# Shaping a minibinder against a DUF2513 protein

A leucine on a loop, between an alanine and a cysteine, was the landmark of this site. It belonged to the target, a DUF2513 domain-containing protein from Selenomonadaceae, of which the sequence below may be a single domain.

Target: MIEMKRDFDLIRNILLTIEEAPSGLYLQPDDFLPVCDDLDKIVFHLELLDDAGFIKSIDASTALCDSVVVKRMTFAGCDYLDAVRDKAIWERIREKLAPFSGQVSLEIVKELGISLVKQQLMS

Starting binder, 70 residues: DPLETYVYKVIAMLPFVLRKIKKEKNEEKKKRLIEAYVLIIIITAEGYRNGLPNEVVVKKIEKMVLEKMN

The predicted pose of the binder on its target:
């Protein structure tokens, strides 16, 4: 892919990876290789998550490479992850978002996740 | 914190050089990259011992690595 665009599967997997990391451990882009084999794509998405206020990070870019170090997930990041965490809910989110990929905000994805959970609880 | 930022810039350059070493098939270029990896550690330690500002250390490392990659 020539252009970088939001990959919501990757965003979910990044946040899950951060949550599973030992407390107090900062994460480098290489720590996300199990969920994505493209370091440039990883860095791009970490920057997006910082811009969205979902993580706190350190800009570690140099003349050699762009890099970001993840310190922690924010409260807003935790709320987002909770809305999209469940595998069954996530698969339904993916189905509904497929025609709109790149056209919806993370807030809309979160709201969709919440809506689907409420729908399930009401039977 | 500005000091924390420069520390992580130095740390970020290590895996970058390691990836270049792993992918490099030319033995002479590979030896220069291995030398660069070791020099990152040495330059950082000497900068700390001599009280150099972190940004000076980062720029020394950047310049050295770019030269070794040529």
């Amino acid at each position: 892919m020539i252009e970088m665009k939001r990959d919501f599967d990757l965003i979910r997997n990044i946040l899950l990876t951060i949550e599973e990391a030992p407390s107090g451990l900062y994460l480098q882009p290489d720590d996300f290789l199990p969920v994505c084999d493209d370091l440039d794509k990883i860095v791009f998405h970490l920057e997006l998550l910082d811009d969205a206020g979902f993580i706190k990070s350190i800009d570690a870019s140099t003349a050699l490479c762009d890099s970001v170090v993840v310190k922690r997930m924010t409260f807003a990041g935790c709320d987002y992850l909770d809305a999209v965490r469940d595998k069954a809910i996530w698969e339904r989110i993916r189905e509904k978002l497929a025609p709109f990929s790149g056209q919806v905000s993370l807030e809309i994805v979160k709201e969709l996740g919440i809506s689907l959970v409420k729908q399930q609880l009401m039977s | 914190d500005p000091l924390e930022t420069y520390v992580y810039k130095v740390i970020a350059m290590l895996p970058f050089v390691l990836r270049k070493i792993k992918k490099e098939k030319n033995e002479e270029k590979k030896k220069r990259l291995i030398e660069a990896y070791v020099l990152i550690i040495i330059i950082t330690a000497e900068g700390y011992r001599n009280g150099l500002p972190n940004e000076v250390v980062v720029k020394k490392i950047e310049k050295m690595v770019l030269e070794k990659m040529n």

Every structure and binding effect described here came from calculation rather than experiment.

The binder's first and third helices met at that leucine, the target's L64. The first helix also ran across the target's strand residues I58 and V69 and reached its Y26, D30 and L39. Each candidate carried substitutions in the binder and was compared with the incumbent, the best design up to that point.

## Candidate 1: E4→N

E4, in the first helix, hydrogen-bonded to the target's Y26 and rested against its I58. With E4→N applied, binding was predicted to weaken. The asparagine made no lasting contact, and the salt bridge between binder R19 and target D30 also disappeared. The shorter, neutral side chain probably could not replace glutamate's reach or charge.

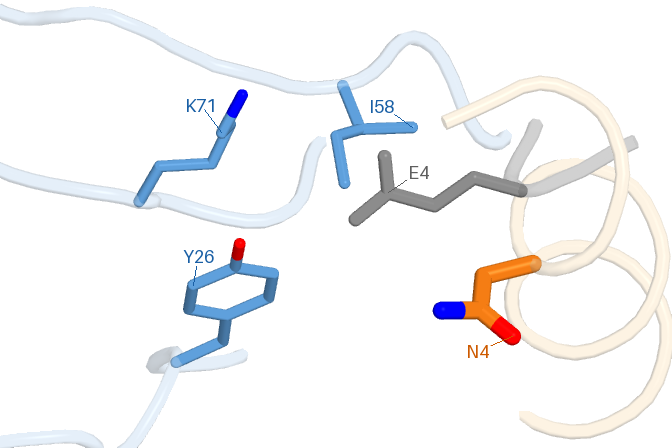
E4→N near target Y26, I58 and K71, with the old side chain gray, the new one orange and target residues blue. Dashes in these pictures mark polar contacts in a single prediction; the discussion ignores those that don't recur across predictions.

## Candidate 2: Y8→K and R19→L

Y8, a turn further along, lay against the target's Y26, I58 and V69. R19 paired with the target's D30 and touched its L39. When Y8→K and R19→L were modeled, the complex was severely destabilized, and no reliable binding arrangement emerged. Placing a charge on a largely nonpolar patch and removing a salt bridge were both plausible causes.

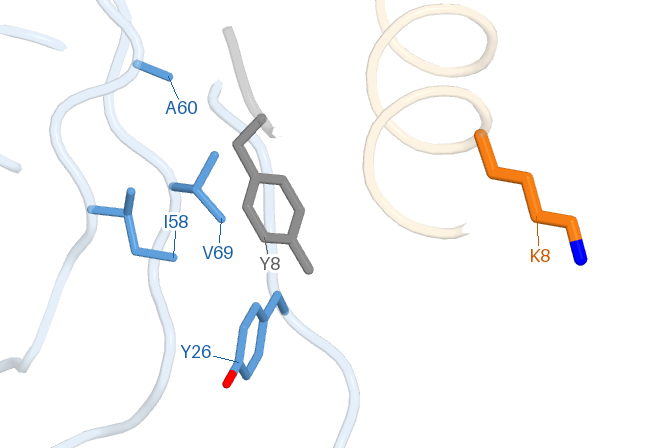
Y8→K, laid onto the earlier design's pose, with target Y26, I58, A60 and V69.

## Candidate 3: R19→G

Here the arginine that reached target D30 and L39 was replaced alone. Variant R19→G behaved in the prediction as a badly compromised binder and could not be placed with confidence. Glycine offers neither charge nor packing surface, and it tends to loosen helices, so any of these may have mattered.

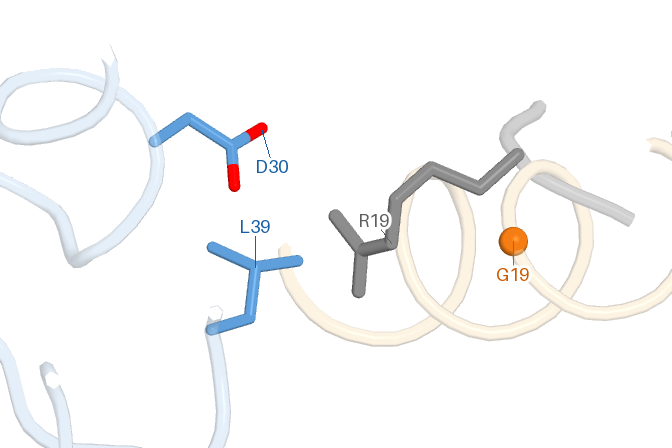
R19→G with target D30 and L39.

## Candidate 4: Y8→V and R19→V

Valine replaced both the ring lying on target Y26, I58 and V69 and the arginine paired with target D30. Against the incumbent, the variant lost heavily on predicted affinity. Its position on the target was uncertain. Valine is short and a poor helix former, and probably reached too little of the surface, although the two effects could not be separated.

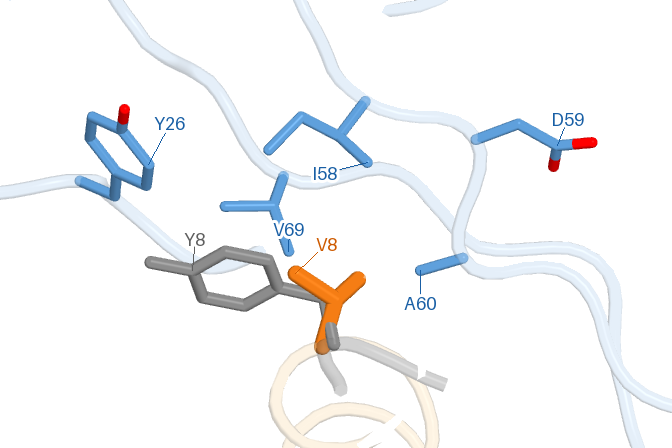
Y8→V with target Y26, I58, A60 and V69.

## Candidate 5: K9→I

K9, in the first helix, lay along the target's A60 and T62 and hydrogen-bonded to the backbone of its S61. With K9→I applied, binding was expected to weaken sharply. No trustworthy complex formed in the model. A long, flexible chain with a polar tip seemed to suit this loop better than a branched hydrocarbon.

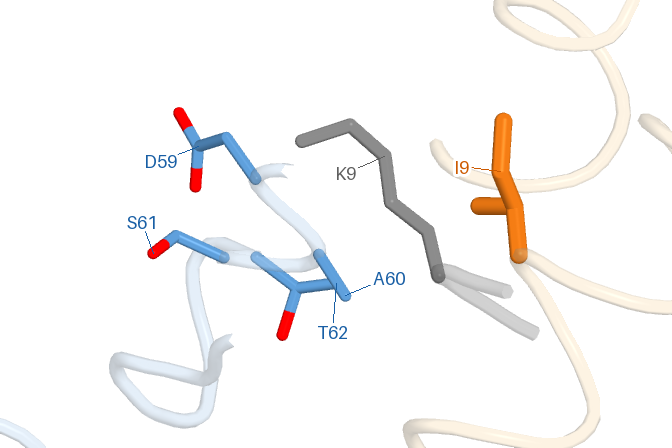
K9→I, laid onto the earlier design's pose, with target A60, S61 and T62.

## Candidate 6: M13→L and F16→L

These first-helix residues flanked the target's L64, with M13 also touching target T62 and F16 touching target C65. When M13→L and F16→L were modeled, the complex was greatly destabilized, leaving no dependable arrangement. Both positions stayed hydrophobic, which suggested that shape mattered at one or both.

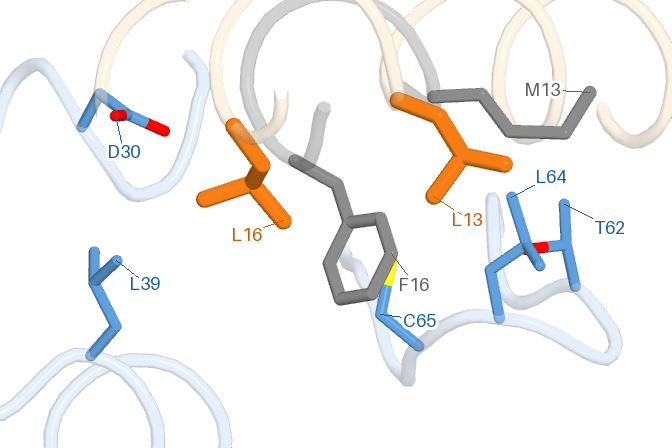
M13→L and F16→L, laid onto the earlier design's pose, with target T62, L64 and C65.

## Candidate 7: E55→D

E55, in the third helix, had no steady contact with the target. Variant E55→D behaved as an improved binder in the prediction and became the incumbent. The aspartate also stayed clear of the target. Elsewhere, binder E4 gained a salt bridge to target K71, while binder K9 lost its hydrogen bond to target S61. Any benefit was presumably indirect, since the contacts did not explain how it arose.

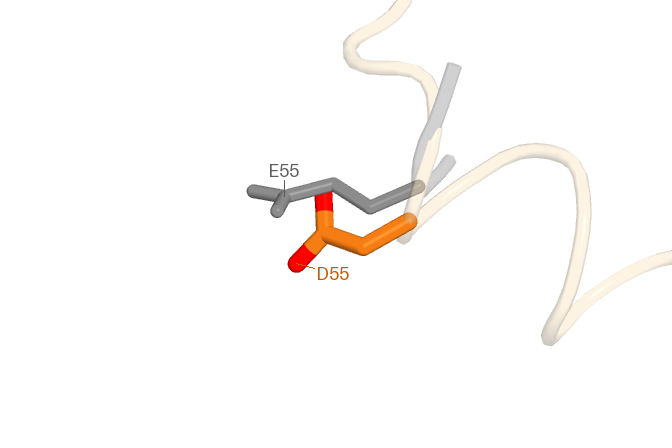
E55→D, with no target residue close enough to be drawn.

## Candidate 8: A12→E and F16→I

A12, in the first helix, only grazed the target's Q28, A60, C65 and S67, while F16 covered its L64 and C65. Against the incumbent, the variant with A12→E and F16→I lost by a wide margin on predicted affinity, and its placement was unreliable. Glutamate may have crowded a space suited to alanine, or isoleucine may have fitted the loop poorly.

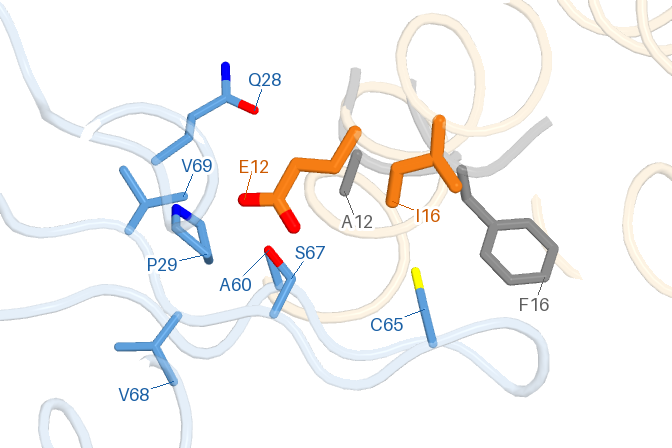
A12→E and F16→I, laid onto the earlier design's pose, with target Q28, A60, C65 and S67.

## Candidate 9: P15→K and V58→I

P15, in the first helix, just brushed the target's D30, and V58, in the third, just brushed its T62. With P15→K and V58→I applied, binding was predicted to strengthen. This candidate became the incumbent, carrying D55 forward.

The new K15 lay against target D30, formed a salt bridge with it and hydrogen-bonded to target Q28. Binder Y8 also gained contact with Q28, although the bridge from binder E4 to target K71 was lost. The binder's new I58 remained peripheral. Lysine complemented this polar, acidic patch, and removing proline may have steadied the helix, but neither substitution was tested alone.

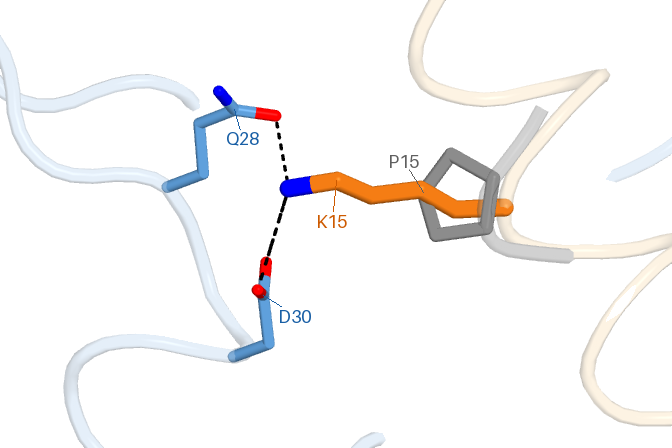
P15→K with target Q28 and D30.

## Candidate 10: F16→K and E62→F

F16 covered the target's L64 and C65. Binder E62, in the third helix, lay along target T62, A63 and L64 and hydrogen-bonded to the A63 backbone. When F16→K and E62→F were modeled, the complex was strongly destabilized.

K16 still touched L64 and C65 and added a hydrogen bond to the L64 backbone. F62 kept only A63 and L64. Binder I58 settled against target T62, but binder L66 left target L64. A charge beside that leucine or a bulky ring against the loop may have cost more than the new contacts returned.

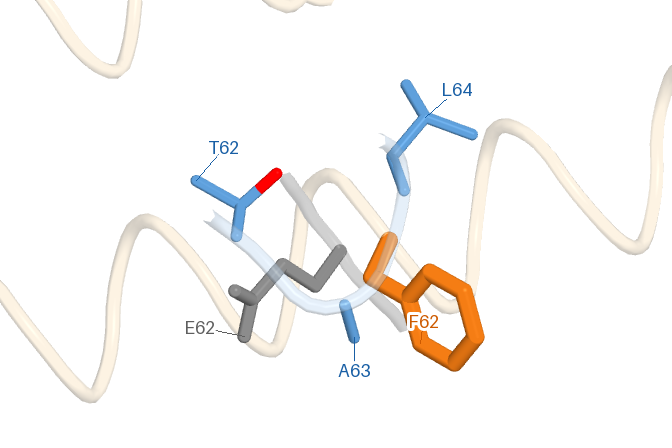
E62→F with target T62, A63 and L64.

## Candidate 11: Y8→I

In the incumbent, Y8 spanned the target's Y26, Q28, I58 and V69. Variant Y8→I behaved as a much poorer binder in the model. Isoleucine kept I58 and V69 and picked up target A60, but let go of Y26 and Q28. Hydrophobicity alone was apparently insufficient without the breadth of the ring.

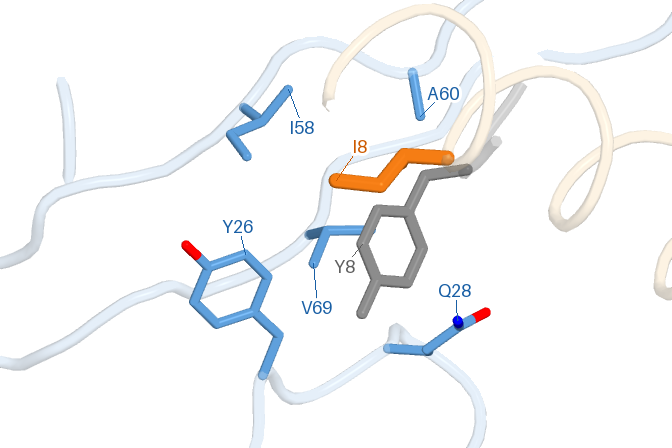
Y8→I with target Y26, Q28, I58, A60 and V69.

## Candidate 12: A12→K and L66→F

A12 sat at the fringe of target A60, C65 and S67, and L66, in the third helix, rested on target L64. Against the incumbent, the variant with A12→K and L66→F lost heavily on predicted affinity. Yet K12 pressed against C65 and S67, and F66 retained L64. The contacts did not explain the loss, though either larger side chain could have strained the fit.

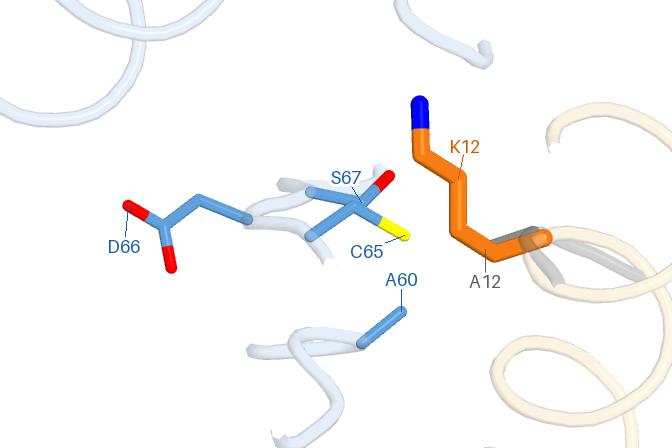
A12→K with target A60, C65, D66 and S67.

## Candidate 13: K9→I

This substitution was now made in the newer incumbent, where K9 touched target A60 and T62 without the hydrogen bond to S61. With K9→I applied, binding was predicted to weaken, though less drastically than in candidate 5. Isoleucine kept A60 but lost T62, while binder K15 gained packing against target Q28. Lysine's advantage therefore seemed to include its reach along the loop.

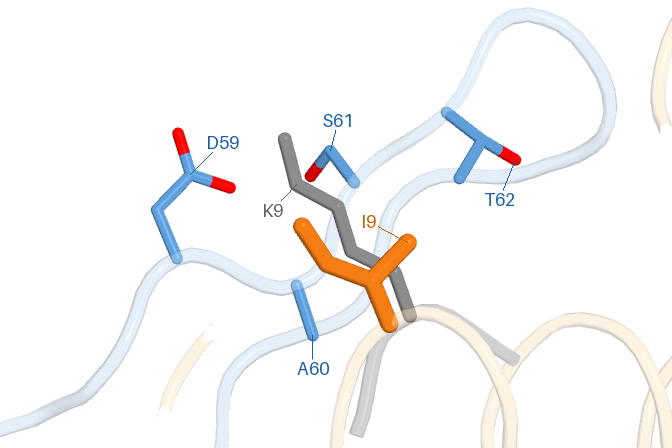
K9→I with target A60, S61 and T62.

## Candidate 14: E62→L

Binder E62 ran along target T62, A63 and L64 and hydrogen-bonded to the A63 backbone. When E62→L was modeled, the stability of the complex was essentially unaffected, and the incumbent stayed. Leucine kept A63 and L64 but gave up T62 and the hydrogen bond, and binder L66 slipped off target L64. Nonpolar packing could apparently stand in for the polar interaction.

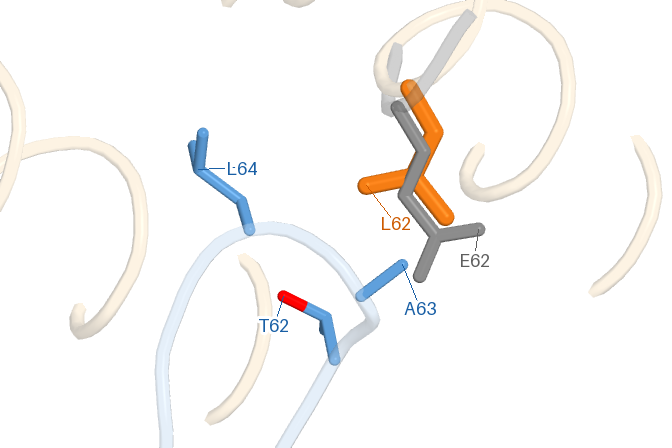
E62→L with target T62, A63 and L64.

## Candidate 15: E4→R and L66→F

E4 hydrogen-bonded to target Y26 and lay against it and target I58, while L66 touched target L64. The variant with E4→R and L66→F behaved as a compromised binder in the prediction. Arginine preserved glutamate's contacts, but F66 no longer held the target steadily. Either that loss or the reversed charge at position 4 could have been responsible.

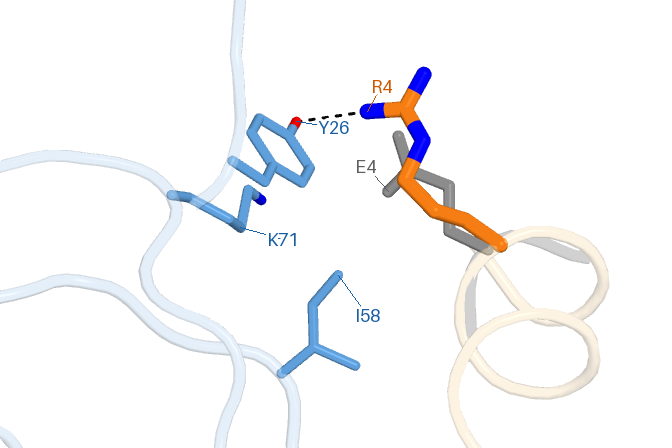
E4→R with target Y26, I58 and K71.

## Candidate 16: Y8→R

The tyrosine spanning target Y26, Q28, I58 and V69 was exchanged for another large residue. Against the incumbent, the Y8→R variant lost badly on predicted affinity. Arginine retained only Y26 and V69, and binder E4 lost its hydrogen bond to Y26. Like isoleucine, it covered only part of the patch, again suggesting that the broad aromatic ring fitted best.

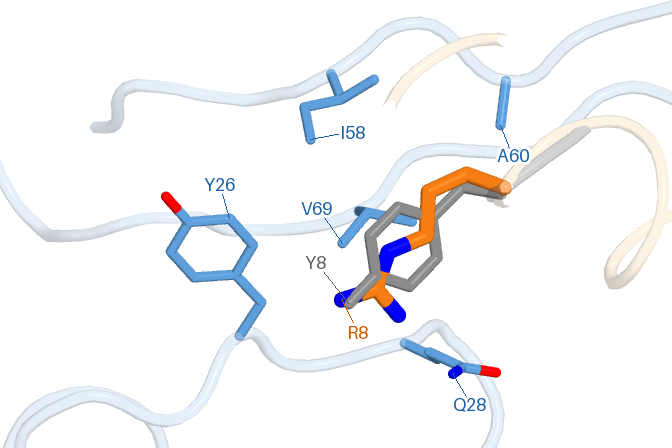
Y8→R with target Y26, Q28, I58, A60 and V69.

## Candidate 17: T5→L and E62→K

T5, in the first helix, rested on target I58, and E62 lined the target's loop from T62 to L64. With T5→L and E62→K applied, binding was expected to weaken greatly. No convincing arrangement was found. Since leucine had been tolerated at binder position 62, losing glutamate was an unlikely sole cause. The added positive charge or the extra bulk at position 5 remained possibilities.

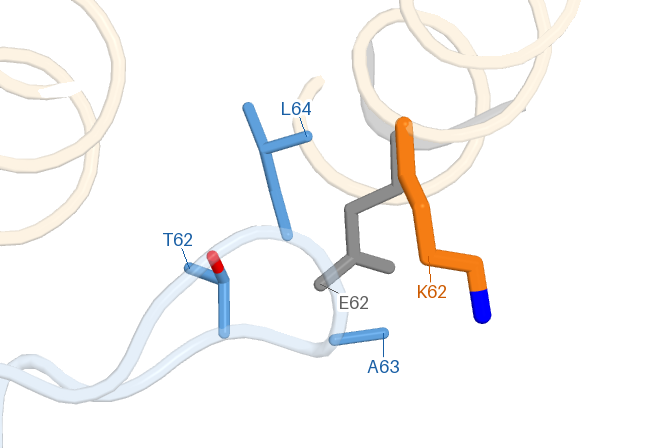
E62→K with target T62, A63 and L64.

## Candidate 18: F16→L

The ring covering target L64 and C65 was this time replaced alone. When F16→L was modeled, the complex was about as stable as before, and the incumbent was retained. Leucine kept both contacts, so an aromatic ring appeared unnecessary. This cast suspicion on M13→L in candidate 6, although that pair had been tested in an earlier design.

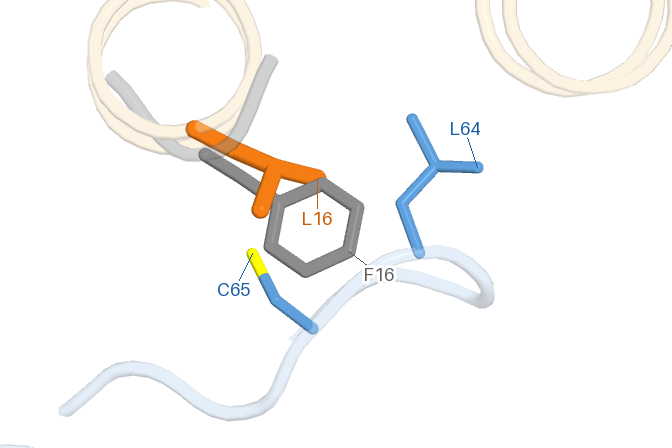
F16→L with target L64 and C65.

## Candidate 19: E4→R

The glutamate touching target Y26 and I58 was replaced with L66 left in place. Variant E4→R behaved as a poorer binder in the model. Both contacts and the hydrogen bond to Y26 survived, so contacts alone did not account for the result. Charge was a plausible explanation, because target K71 lay nearby and neutral asparagine had also fared worse than glutamate.

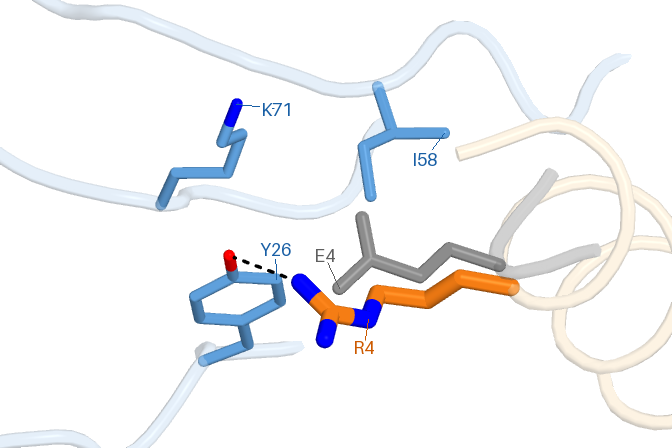
E4→R with target Y26, I58 and K71.

## What the target wants from a binder

The best design was candidate 9, carrying E55→D, P15→K and V58→I. It was predicted to bind far better than the starting design, with a confidently modeled interface.

Final binder: DPLETYVYKVIAMLKFVLRKIKKEKNEEKKKRLIEAYVLIIIITAEGYRNGLPNDVVIKKIEKMVLEKMN

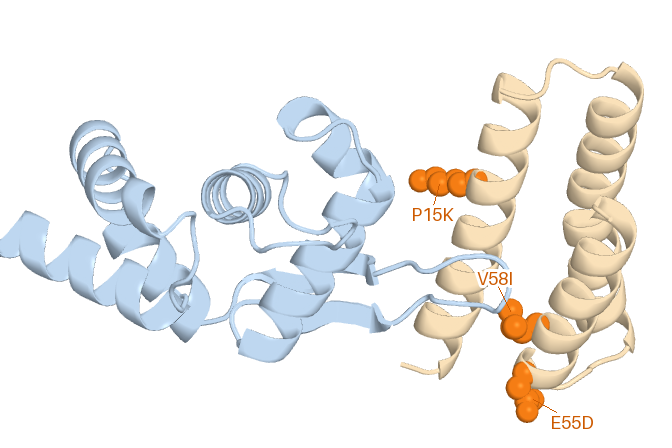
The final complex, with the target pale blue, the binder pale orange and the side chains that differ from the start as orange spheres.

On the patch formed by target Y26, Q28, I58 and V69, the predictions favored tyrosine at binder position 8 over branched or positively charged replacements. Beside it they favored glutamate at position 4, near target Y26 and K71, with T5 resting on target I58. Along target A60 and T62, they preferred lysine at position 9 to isoleucine.

Around target L64, they favored the largely nonpolar enclosure formed by binder M13, F16, E62, V65 and L66. Leucine was tolerated at either 16 or 62. Lysine at those positions, leucine at 13, phenylalanine at 66 and large charged residues at 12 appeared only in paired substitutions with weaker predicted binding, which argued for caution without establishing individual blame.

Toward target Q28, D30 and L39, the favored design presented long, basic side chains at positions 15 and 19. K15 held the final salt bridge to D30, while R19 rested on L39, and every candidate that removed R19 had fared far worse. Overall, the predictions favored keeping the aromatic anchor, avoiding extra bulk around the loop and matching the charges at each end of the site.